The target is the nuclear transport factor 2-like protein of Styela clava.

Target sequence: MANTERANEIGLQFSKFYYENFQNKSVIATLYVDSSCLTFEGQTFVSREKIMQKLKELPFKTVTHVVSTCDSQYIFGADGEAVLVTVNGQMKTDDDAPHGFNQTFVLSAVGSSYAISNEIFRLSLHQA

Starting nanobody, numbered sequentially along the chain: EVQLVESGGGLVQAGGSLRLSCVASGITIKDDSMAWYRQPPGNERDWVATIMIFLTIYADSVKGRFTVSRDNAKNTLYLQMNSLEPEDTATYYCWDNKNKIWGQGTLVTVSS

This is the structural model for those sequences.
């Protein structure tokens, strides 16, 4: 109970920080380490450098995120050293219509702090 | 009355150290997302570091030299600044993101 509430509080603070600062790539870069792994729409990038190159190359000038849900758990077997954060929301790029998205983060301990160890991003596509 | 008050700024020679304090009153800062910013003379306010529940992140320019910490019993946020350089000269501000409050700032001057 208290563990679940703490994990959710961590995830809410993290996701707010991440999306509020998403356009500030110098800030966002500090969340990644050399072993960080991003899978973006099925393509995998490893390292801070590779991940940041992908994020900087995204084809829009402006983006706004609206978080619809944010669920978080301490990862079993990690002794409180890792938190899974799952976000569903809407993103609006430039003058385009909003798109649904899902984004998952694993925040893992690095020394006395945390970093993004794993991340998956998908647009929420529907209808065939 | 809700406020954040920074202190500990001053003049220090390059290579020296300072510890800044940000004392909160009227709110409890435990577990708040908080940050340090700095404004060099004639420039915009730059991000220095952010502390969340247990995630602390730093701008690359200060990583390894600056450390943020929090003392819940004193309701105080700290910034330990080591190996100071003239480029660190700025007015330093603390920010509480939960309550959307800035401190008044404390001036740090690093002489060569």
């Amino acid at each position: 109970m208290a563990n679940t509430e703490r994990a959710n509080e961590i995830g809410l603070q993290f996701s707010k920080f991440y999306y509020e600062n998403f356009q500030n790539k110098s800030v966002i870069a500090t969340l990644y380490v050399d072993s960080s792994c991003l899978t973006f729409e099925g393509q995998t990038f490893v390292s801070r450098e590779k991940i940041m190159q992908k994020l900087k190359e995204l084809p829009f000038k402006t983006v706004t995120h609206v978080v619809s849900t944010c669920d978080s758990q301490y990862i079993f077997g990690a002794d409180g050293e890792a938190v899974l954060v799952t976000v569903n929301g809407q993103m609006k790029t430039d003058d385009d219509a909003p798109h649904g998205f899902n984004q998952t983060f694993v925040l893992s301990a690095v020394g006395s702090s945390y970093a993004i160890s794993n991340e998956i991003f998908r647009l929420s596509l529907h209808q065939a | 009355e809700v406020q954040l008050v920074e202190s500990g700024g001053g003049l220090v020679q390059a290579g020296g150290s300072l510890r800044l304090s940000c004392v909160a009153s009227g709110i409890t800062i435990k577990d708040d997302s908080m940050a340090w910013y700095r404004q060099p003379p004639g420039n915009e306010r730059d991000w220095v570091a952010t502390i969340m529940i247990f995630l602390t992140i730093y701008a690359d320019s200060v990583k390894g030299r600056f450390t943020v910490s929090r003392d819940n019993a004193k309701n105080t946020l700290y910034l330990q600044m080591n190996s100071l350089e003239p480029e660190d000269t700025a007015t330093y501000y603390c920010w509480d993101n939960k309550n959307k409050i800035w401190g008044q700032g404390t001036l740090v001057t690093v002489s060569s």

All the complexes described here are models, and the binding outcomes drawn from them are predictions rather than measurements.

The first variant combines D31G in the binder's CDR1 with N97K in CDR3, and the predicted effect is strongly negative. Asp31 originally forms a salt bridge with target Arg6, which glycine cannot keep. Asn97 just grazes target Lys16 and Glu20, so a lysine there could meet both repulsion and attraction. The variant has no reliable pose, and the two effects cannot be separated.

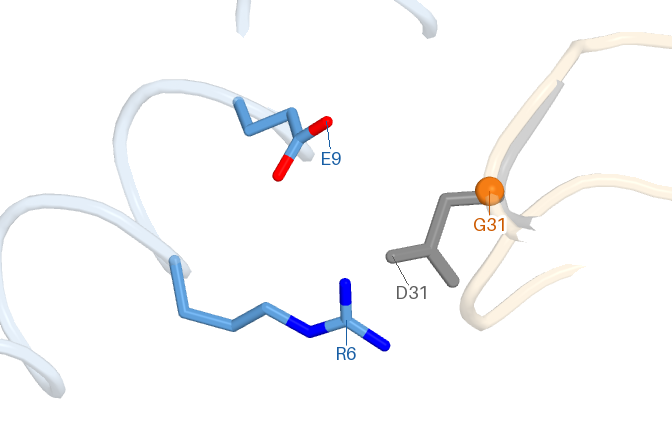
D31G near target Arg6 and Glu9, with the variant laid onto the earlier pose, the old side chain gray, the new one orange and target residues blue. The close-ups each come from a single predicted structure, whose polar contacts are dashed; the text follows the consensus of the predictions, so the two can differ.

M52S and F54L, both in CDR2, are together predicted to be very harmful. In the starting design, Met52 lies against target Gln13 and Phe17, and Phe54 against target Ile10, Val83 and Tyr114. Shrinking both removes hydrophobic surface, which may be why the model finds no convincing placement for the binder.

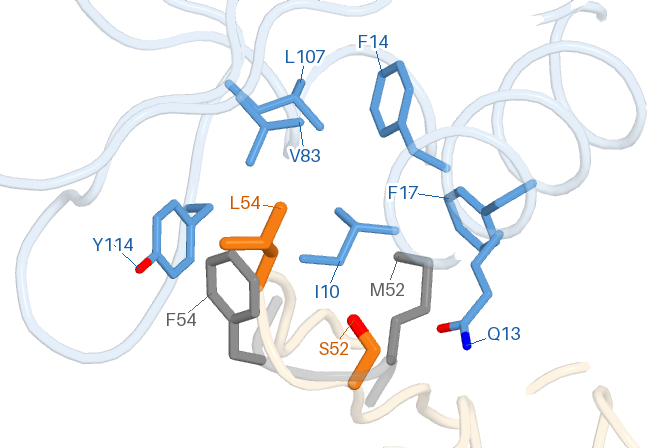
F54L and M52S, with target residues including Ile10, Gln13, Phe17 and Tyr114.

Pairing F54V with N97Q leaves predicted binding about the same, and the starting design is retained. The binder shifts: Val54 rests on target Glu9 and Ile10 and makes a backbone hydrogen bond to target Gln13, while Gln97 only brushes target Glu20. Binder Asp31 loses its salt bridge, but framework Trp47 gains contact with target Phe17, so gains and losses appear to balance.

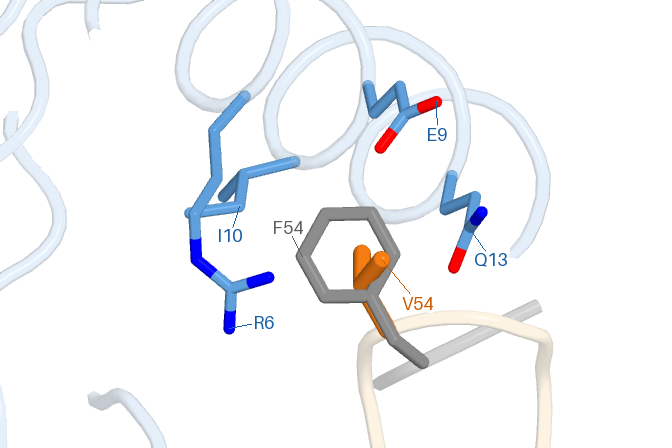
F54V beside target Arg6, Glu9, Ile10 and Gln13, with the old binder laid onto the new pose.

For S33Y in CDR1 with N97I, the predicted effect is severely negative. Ser33 hardly reaches target Gln13, and Asn97 sits at the margin of target Lys16 and Glu20. A tyrosine ring could crowd this helix, and isoleucine offers its charges no polar partner, but without a dependable pose neither explanation can be checked.

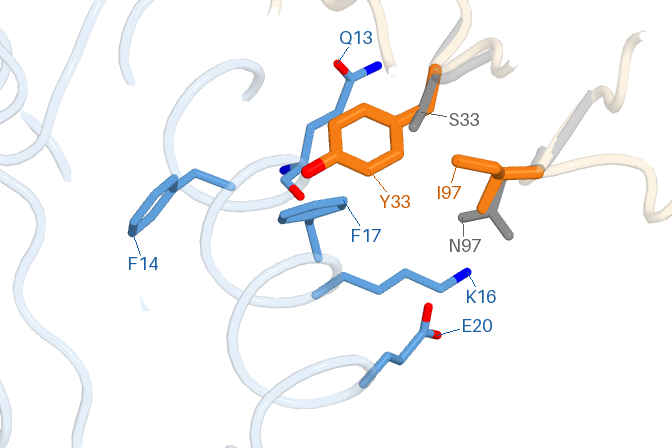
S33Y and N97I near target Gln13, Lys16, Phe17 and Glu20, with the variant laid onto the earlier pose.

The single CDR2 substitution I57G is predicted to be very harmful. Ile57 packs against target Phe17 and Leu31. Glycine removes that hydrophobic side chain and loosens the backbone, and the binder no longer settles in a clear position. The patch probably needs to be covered by nonpolar bulk.

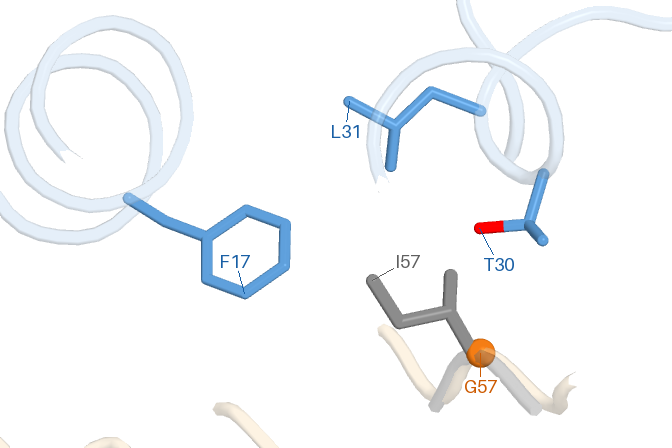
I57G with target Phe17, Thr30 and Leu31.

Combining I53L with I57R also has a strongly negative predicted effect and yields no trustworthy complex. Ile53, in CDR2, lies along target Arg6, Glu9, Ile10 and Gln13, and leucine changes its branching. Arginine at 57 would bring a charge to the nonpolar surface of target Phe17 and Leu31. That seems the likelier problem, although neither substitution is tested alone.

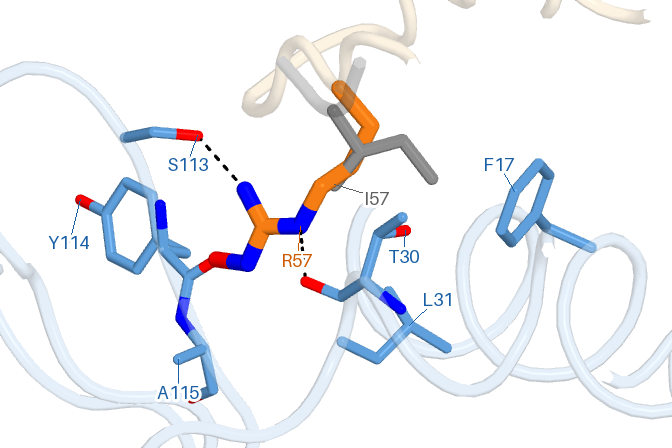
I57R with target residues including Phe17, Leu31 and Tyr114.

T50V, in CDR2, is predicted to do great harm. Thr50 touches target Phe17, and valine has almost the same shape, with a methyl group in place of the hydroxyl. Such a change would ordinarily suit an aromatic neighbor, yet no reliable pose emerges. The contacts do not explain this result.

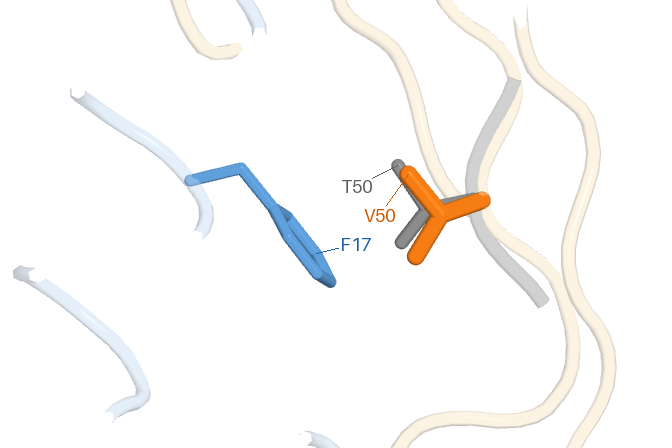
T50V beside target Phe17, with the variant laid onto the earlier pose.

D31N with the CDR3 substitution K100R is predicted to be harmless, though it brings no gain and is not kept. Asp31 had an attraction to target Arg6 but lay near the like charge of target Glu9, and Lys100 lay near target Lys16. In the shifted pose, neither new residue keeps a steady contact. Losing unfavorable charge pairs may offset losing the salt bridge.

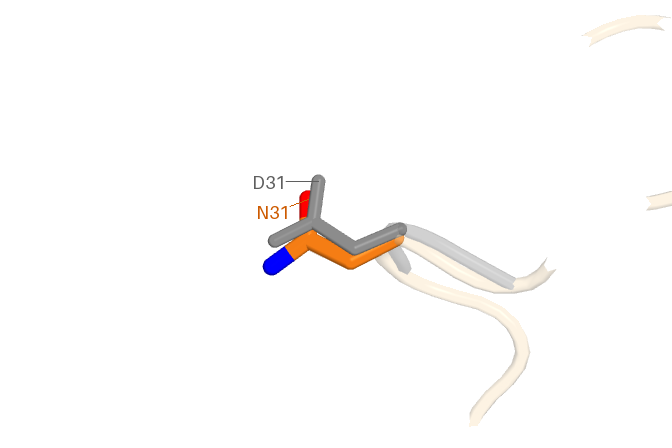
D31N with the old binder laid onto the new pose and no target residue close enough to be drawn.

The predicted effect of S33F with N97A is strongly negative, and the binder's placement becomes uncertain. Both original residues make only glancing contacts, Ser33 with target Gln13 and Asn97 with target Lys16 and Glu20. The two variants with a ring at 33 fare alike, which hints at limited room, but both also change position 97.

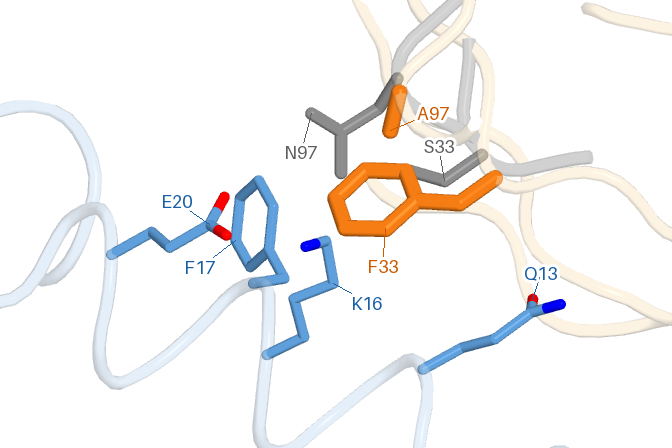
S33F and N97A with target Gln13, Lys16, Phe17 and Glu20.

On its own, D31Y is predicted to be very harmful, again with no dependable pose. It removes the salt bridge to target Arg6, but so does asparagine in a tolerated variant. The bulk of tyrosine beside target Arg6 and Glu9, or an effect on the shape of CDR1, is therefore a more plausible cause.

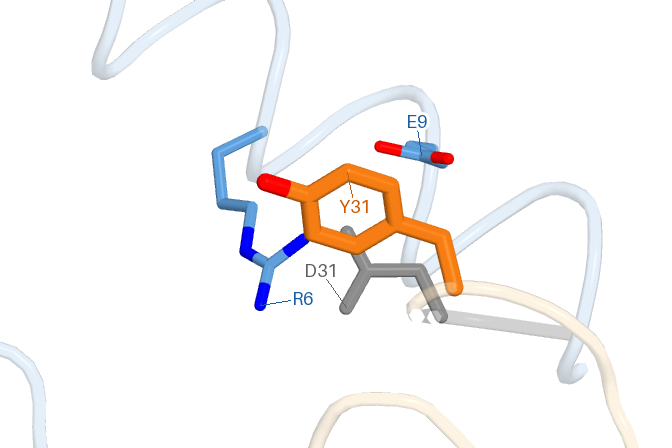
D31Y near target Arg6 and Glu9, with the variant laid onto the earlier pose.

With I57F, the predicted effect is strongly positive. Phenylalanine keeps the isoleucine's contacts with target Phe17 and Leu31 and also reaches target Phe14. A larger, aromatic side chain seems to fill this hydrophobic patch more completely, consistent with the poor results for glycine and arginine. Elsewhere, binder Trp47 exchanges target Thr30 for Phe17, binder Leu55 gains target Ile10, and framework Lys63 hydrogen-bonds to the backbone of target Thr30. The Asp31 salt bridge disappears, so it is evidently dispensable. This variant becomes the best design so far, and its modeled contacts are the new baseline.

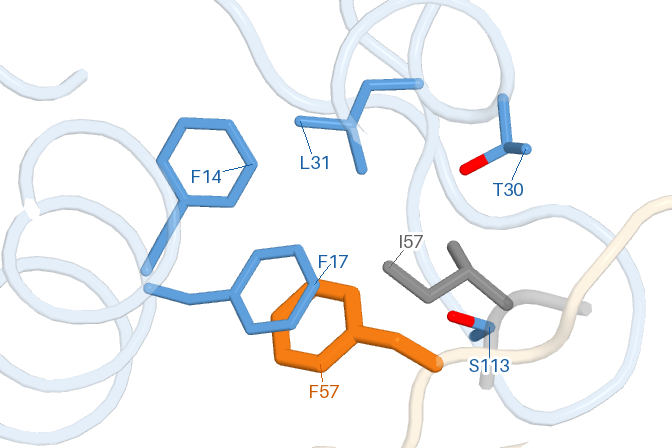
I57F with target residues including Phe14, Phe17 and Leu31.

Added to that design, N97W is predicted to be harmful. Asn97 now hydrogen-bonds to target Glu20, whereas tryptophan merely skims target Glu20 and Asn21. The large ring apparently gives up a polar interaction without finding a surface to pack against.

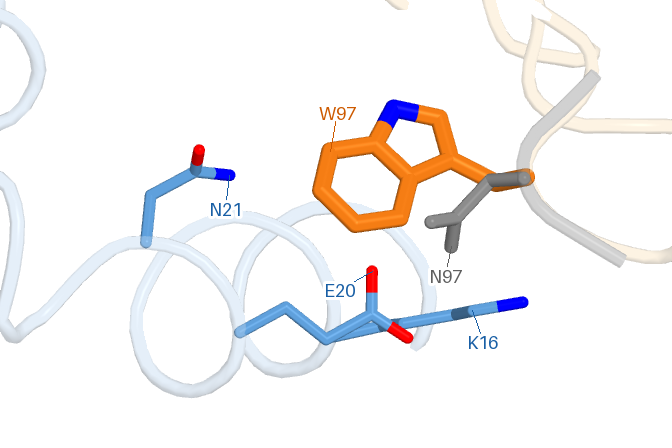
N97W with target Lys16, Glu20 and Asn21.

M52H likewise has a negative predicted effect. Met52 now lies against target Gln13 and Lys16, and histidine keeps those neighbors while adding target Phe17. The added contact does not account for the decline. Perhaps a flexible, nonpolar methionine fits along these long side chains better than a rigid, polar ring does.

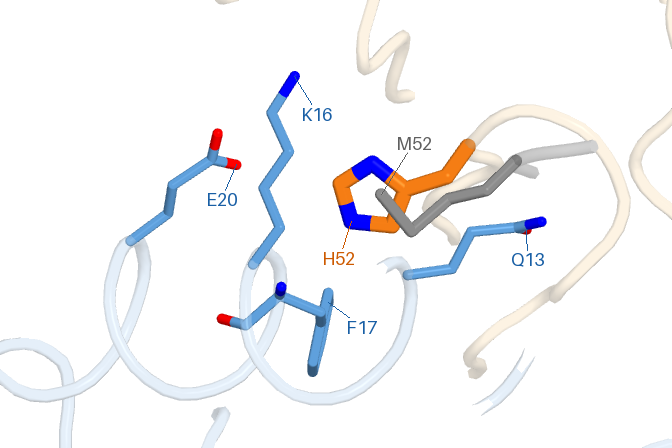
M52H with target Gln13, Lys16, Phe17 and Glu20.

T50Y and F54W together are predicted to be very harmful. Tyr50 touches target Phe17, as threonine does. Phe54 now rests on target Arg6, Glu9 and Gln13, and tryptophan keeps these while adding target Ile10 and a hydrogen bond to Glu9. Nothing in these contacts explains the loss, though two enlarged side chains may be hard to accommodate.

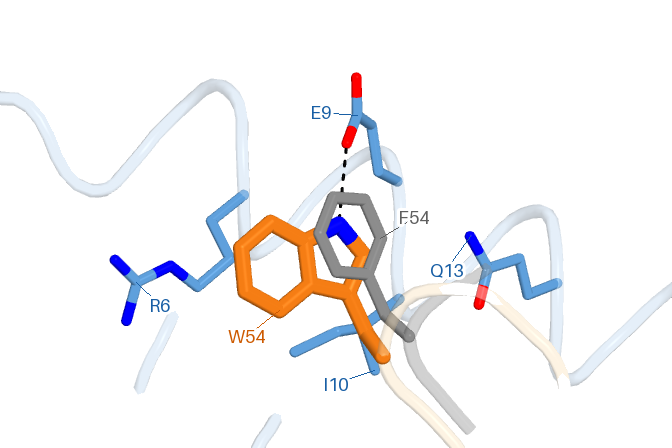
F54W with target Arg6, Glu9, Ile10 and Gln13.

Changing the same positions by T50G and F54T has a roughly neutral predicted effect, and the variant is not adopted. Gly50 loses contact with target Phe17. Thr54 gives up the ring's packing but keeps the backbone hydrogen bond to target Gln13 and adds another through its side chain. Binder Ser33 also gains a hydrogen bond to target Glu20. These polar contacts may compensate for the lost packing.

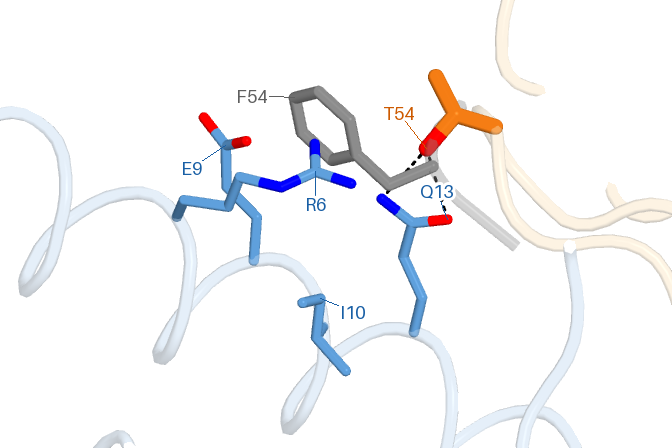
F54T with target Arg6, Glu9, Ile10 and Gln13.

I53E with F54L is predicted to be helpful. Ile53 by now contributes only a backbone hydrogen bond to target Gln13, and Glu53 scarcely touches that residue. Leu54 loses the phenylalanine's contact with target Arg6 but keeps the packing on Glu9 and Gln13 and the backbone hydrogen bond. The contacts give no clear reason for the gain. Glutamate may suit a lightly engaged position better than isoleucine, or leucine may fit the helix more easily, but neither can be credited alone. Both join Phe57 in the best design so far.

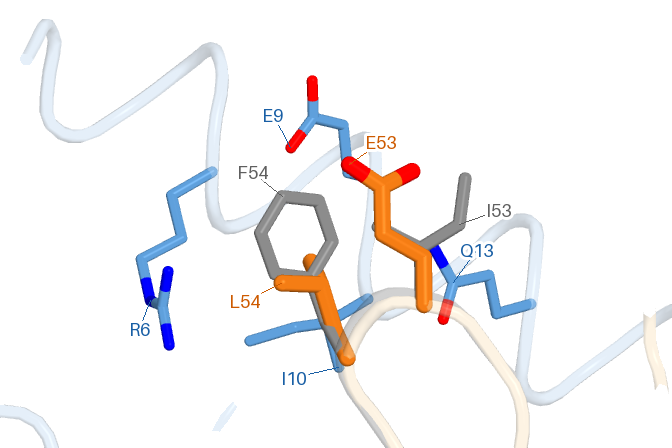
F54L and I53E with target Arg6, Glu9, Ile10 and Gln13.

In this new background, the predicted effect of the CDR2 substitution L55F is strongly negative. Leucine and phenylalanine touch the same target residues: Ile10, Gln13, Phe14 and Tyr114. Neighboring binder residues gain contacts, but binder Lys63 loses its hydrogen bond to target Thr30. Leucine may already fill this site, so that a ring disturbs how the binder sits.

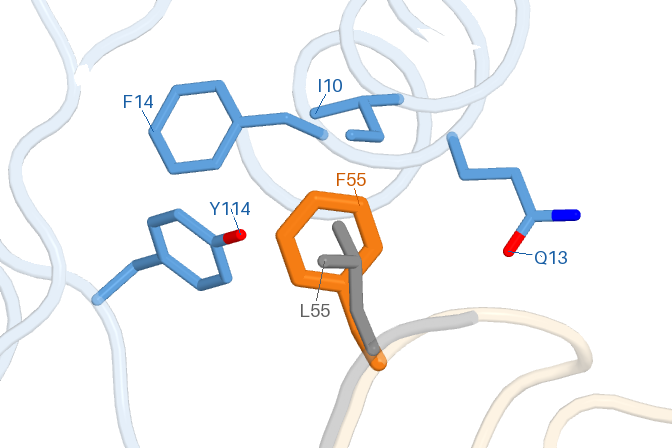
L55F with target Ile10, Gln13, Phe14 and Tyr114.

L54V is predicted to be harmless but no more helpful than leucine, which stays. Valine preserves the packing on target Glu9 and Gln13 and the backbone hydrogen bond, and it adds target Arg6 and Ile10. Binder Glu53 also gains a backbone hydrogen bond to target Gln13. Here too, extra contacts do not amount to better predicted binding.

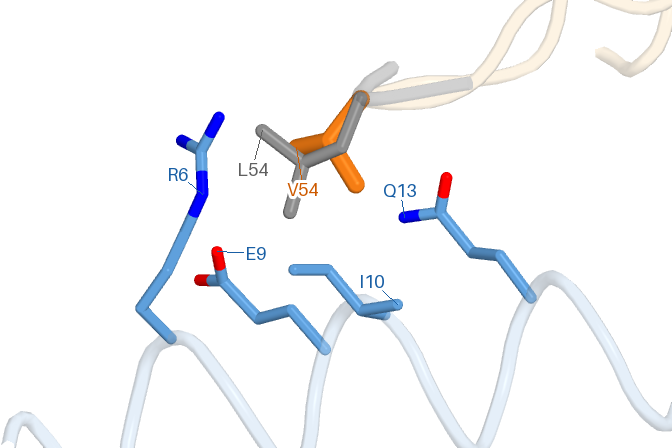
L54V with target Arg6, Glu9, Ile10 and Gln13.

The best design overall carries I53E, F54L and I57F. It is predicted to bind far better than the starting nanobody, and its interface is modeled with confidence.

Final sequence: EVQLVESGGGLVQAGGSLRLSCVASGITIKDDSMAWYRQPPGNERDWVATIMELLTFYADSVKGRFTVSRDNAKNTLYLQMNSLEPEDTATYYCWDNKNKIWGQGTLVTVSS

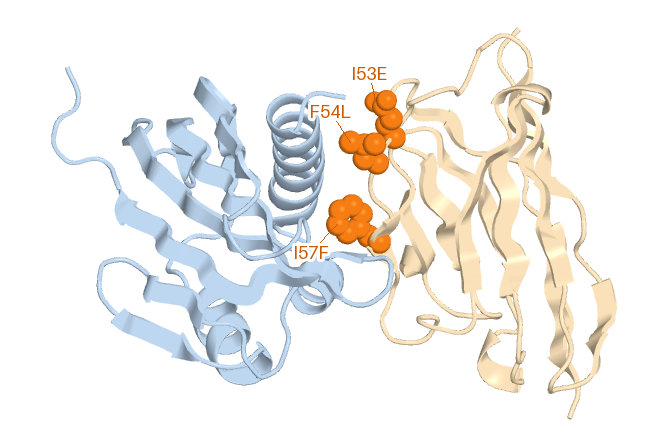
The final complex, with the target pale blue, the binder pale orange and the side chains that differ from the start shown as orange spheres.

Against this target, the predictions favor a binder whose CDR2 covers the hydrophobic surface formed by target Ile10, Phe14, Phe17, Leu31 and Tyr114. Binder position 57 does best with phenylalanine, and position 55 prefers leucine to a ring. Methionine is preferred to histidine at 52, while framework Trp47 and a small residue at 50 flank target Phe17. Position 54 accepts several side chains, with a recurring backbone hydrogen bond to target Gln13, and leucine there does well alongside Glu53.

Polar contacts complete the modeled interface. Binder Asn97 hydrogen-bonds to target Glu20, binder Asp60 forms a salt bridge with target Arg48, and binder Thr56 and Lys63 make hydrogen bonds with target Ser113 and Thr30, respectively. Of these positions, only 97 is varied, and no replacement improves on asparagine.

The predictions argue against removing the side chain at binder position 57, against valine at 50, and against large rings at 31, 55 and 97. Paired substitutions also cast doubt on a charge at 57, rings at 33, and enlarging 50 and 54 together. Added bulk is favored where there is hydrophobic surface left to cover, as at position 57.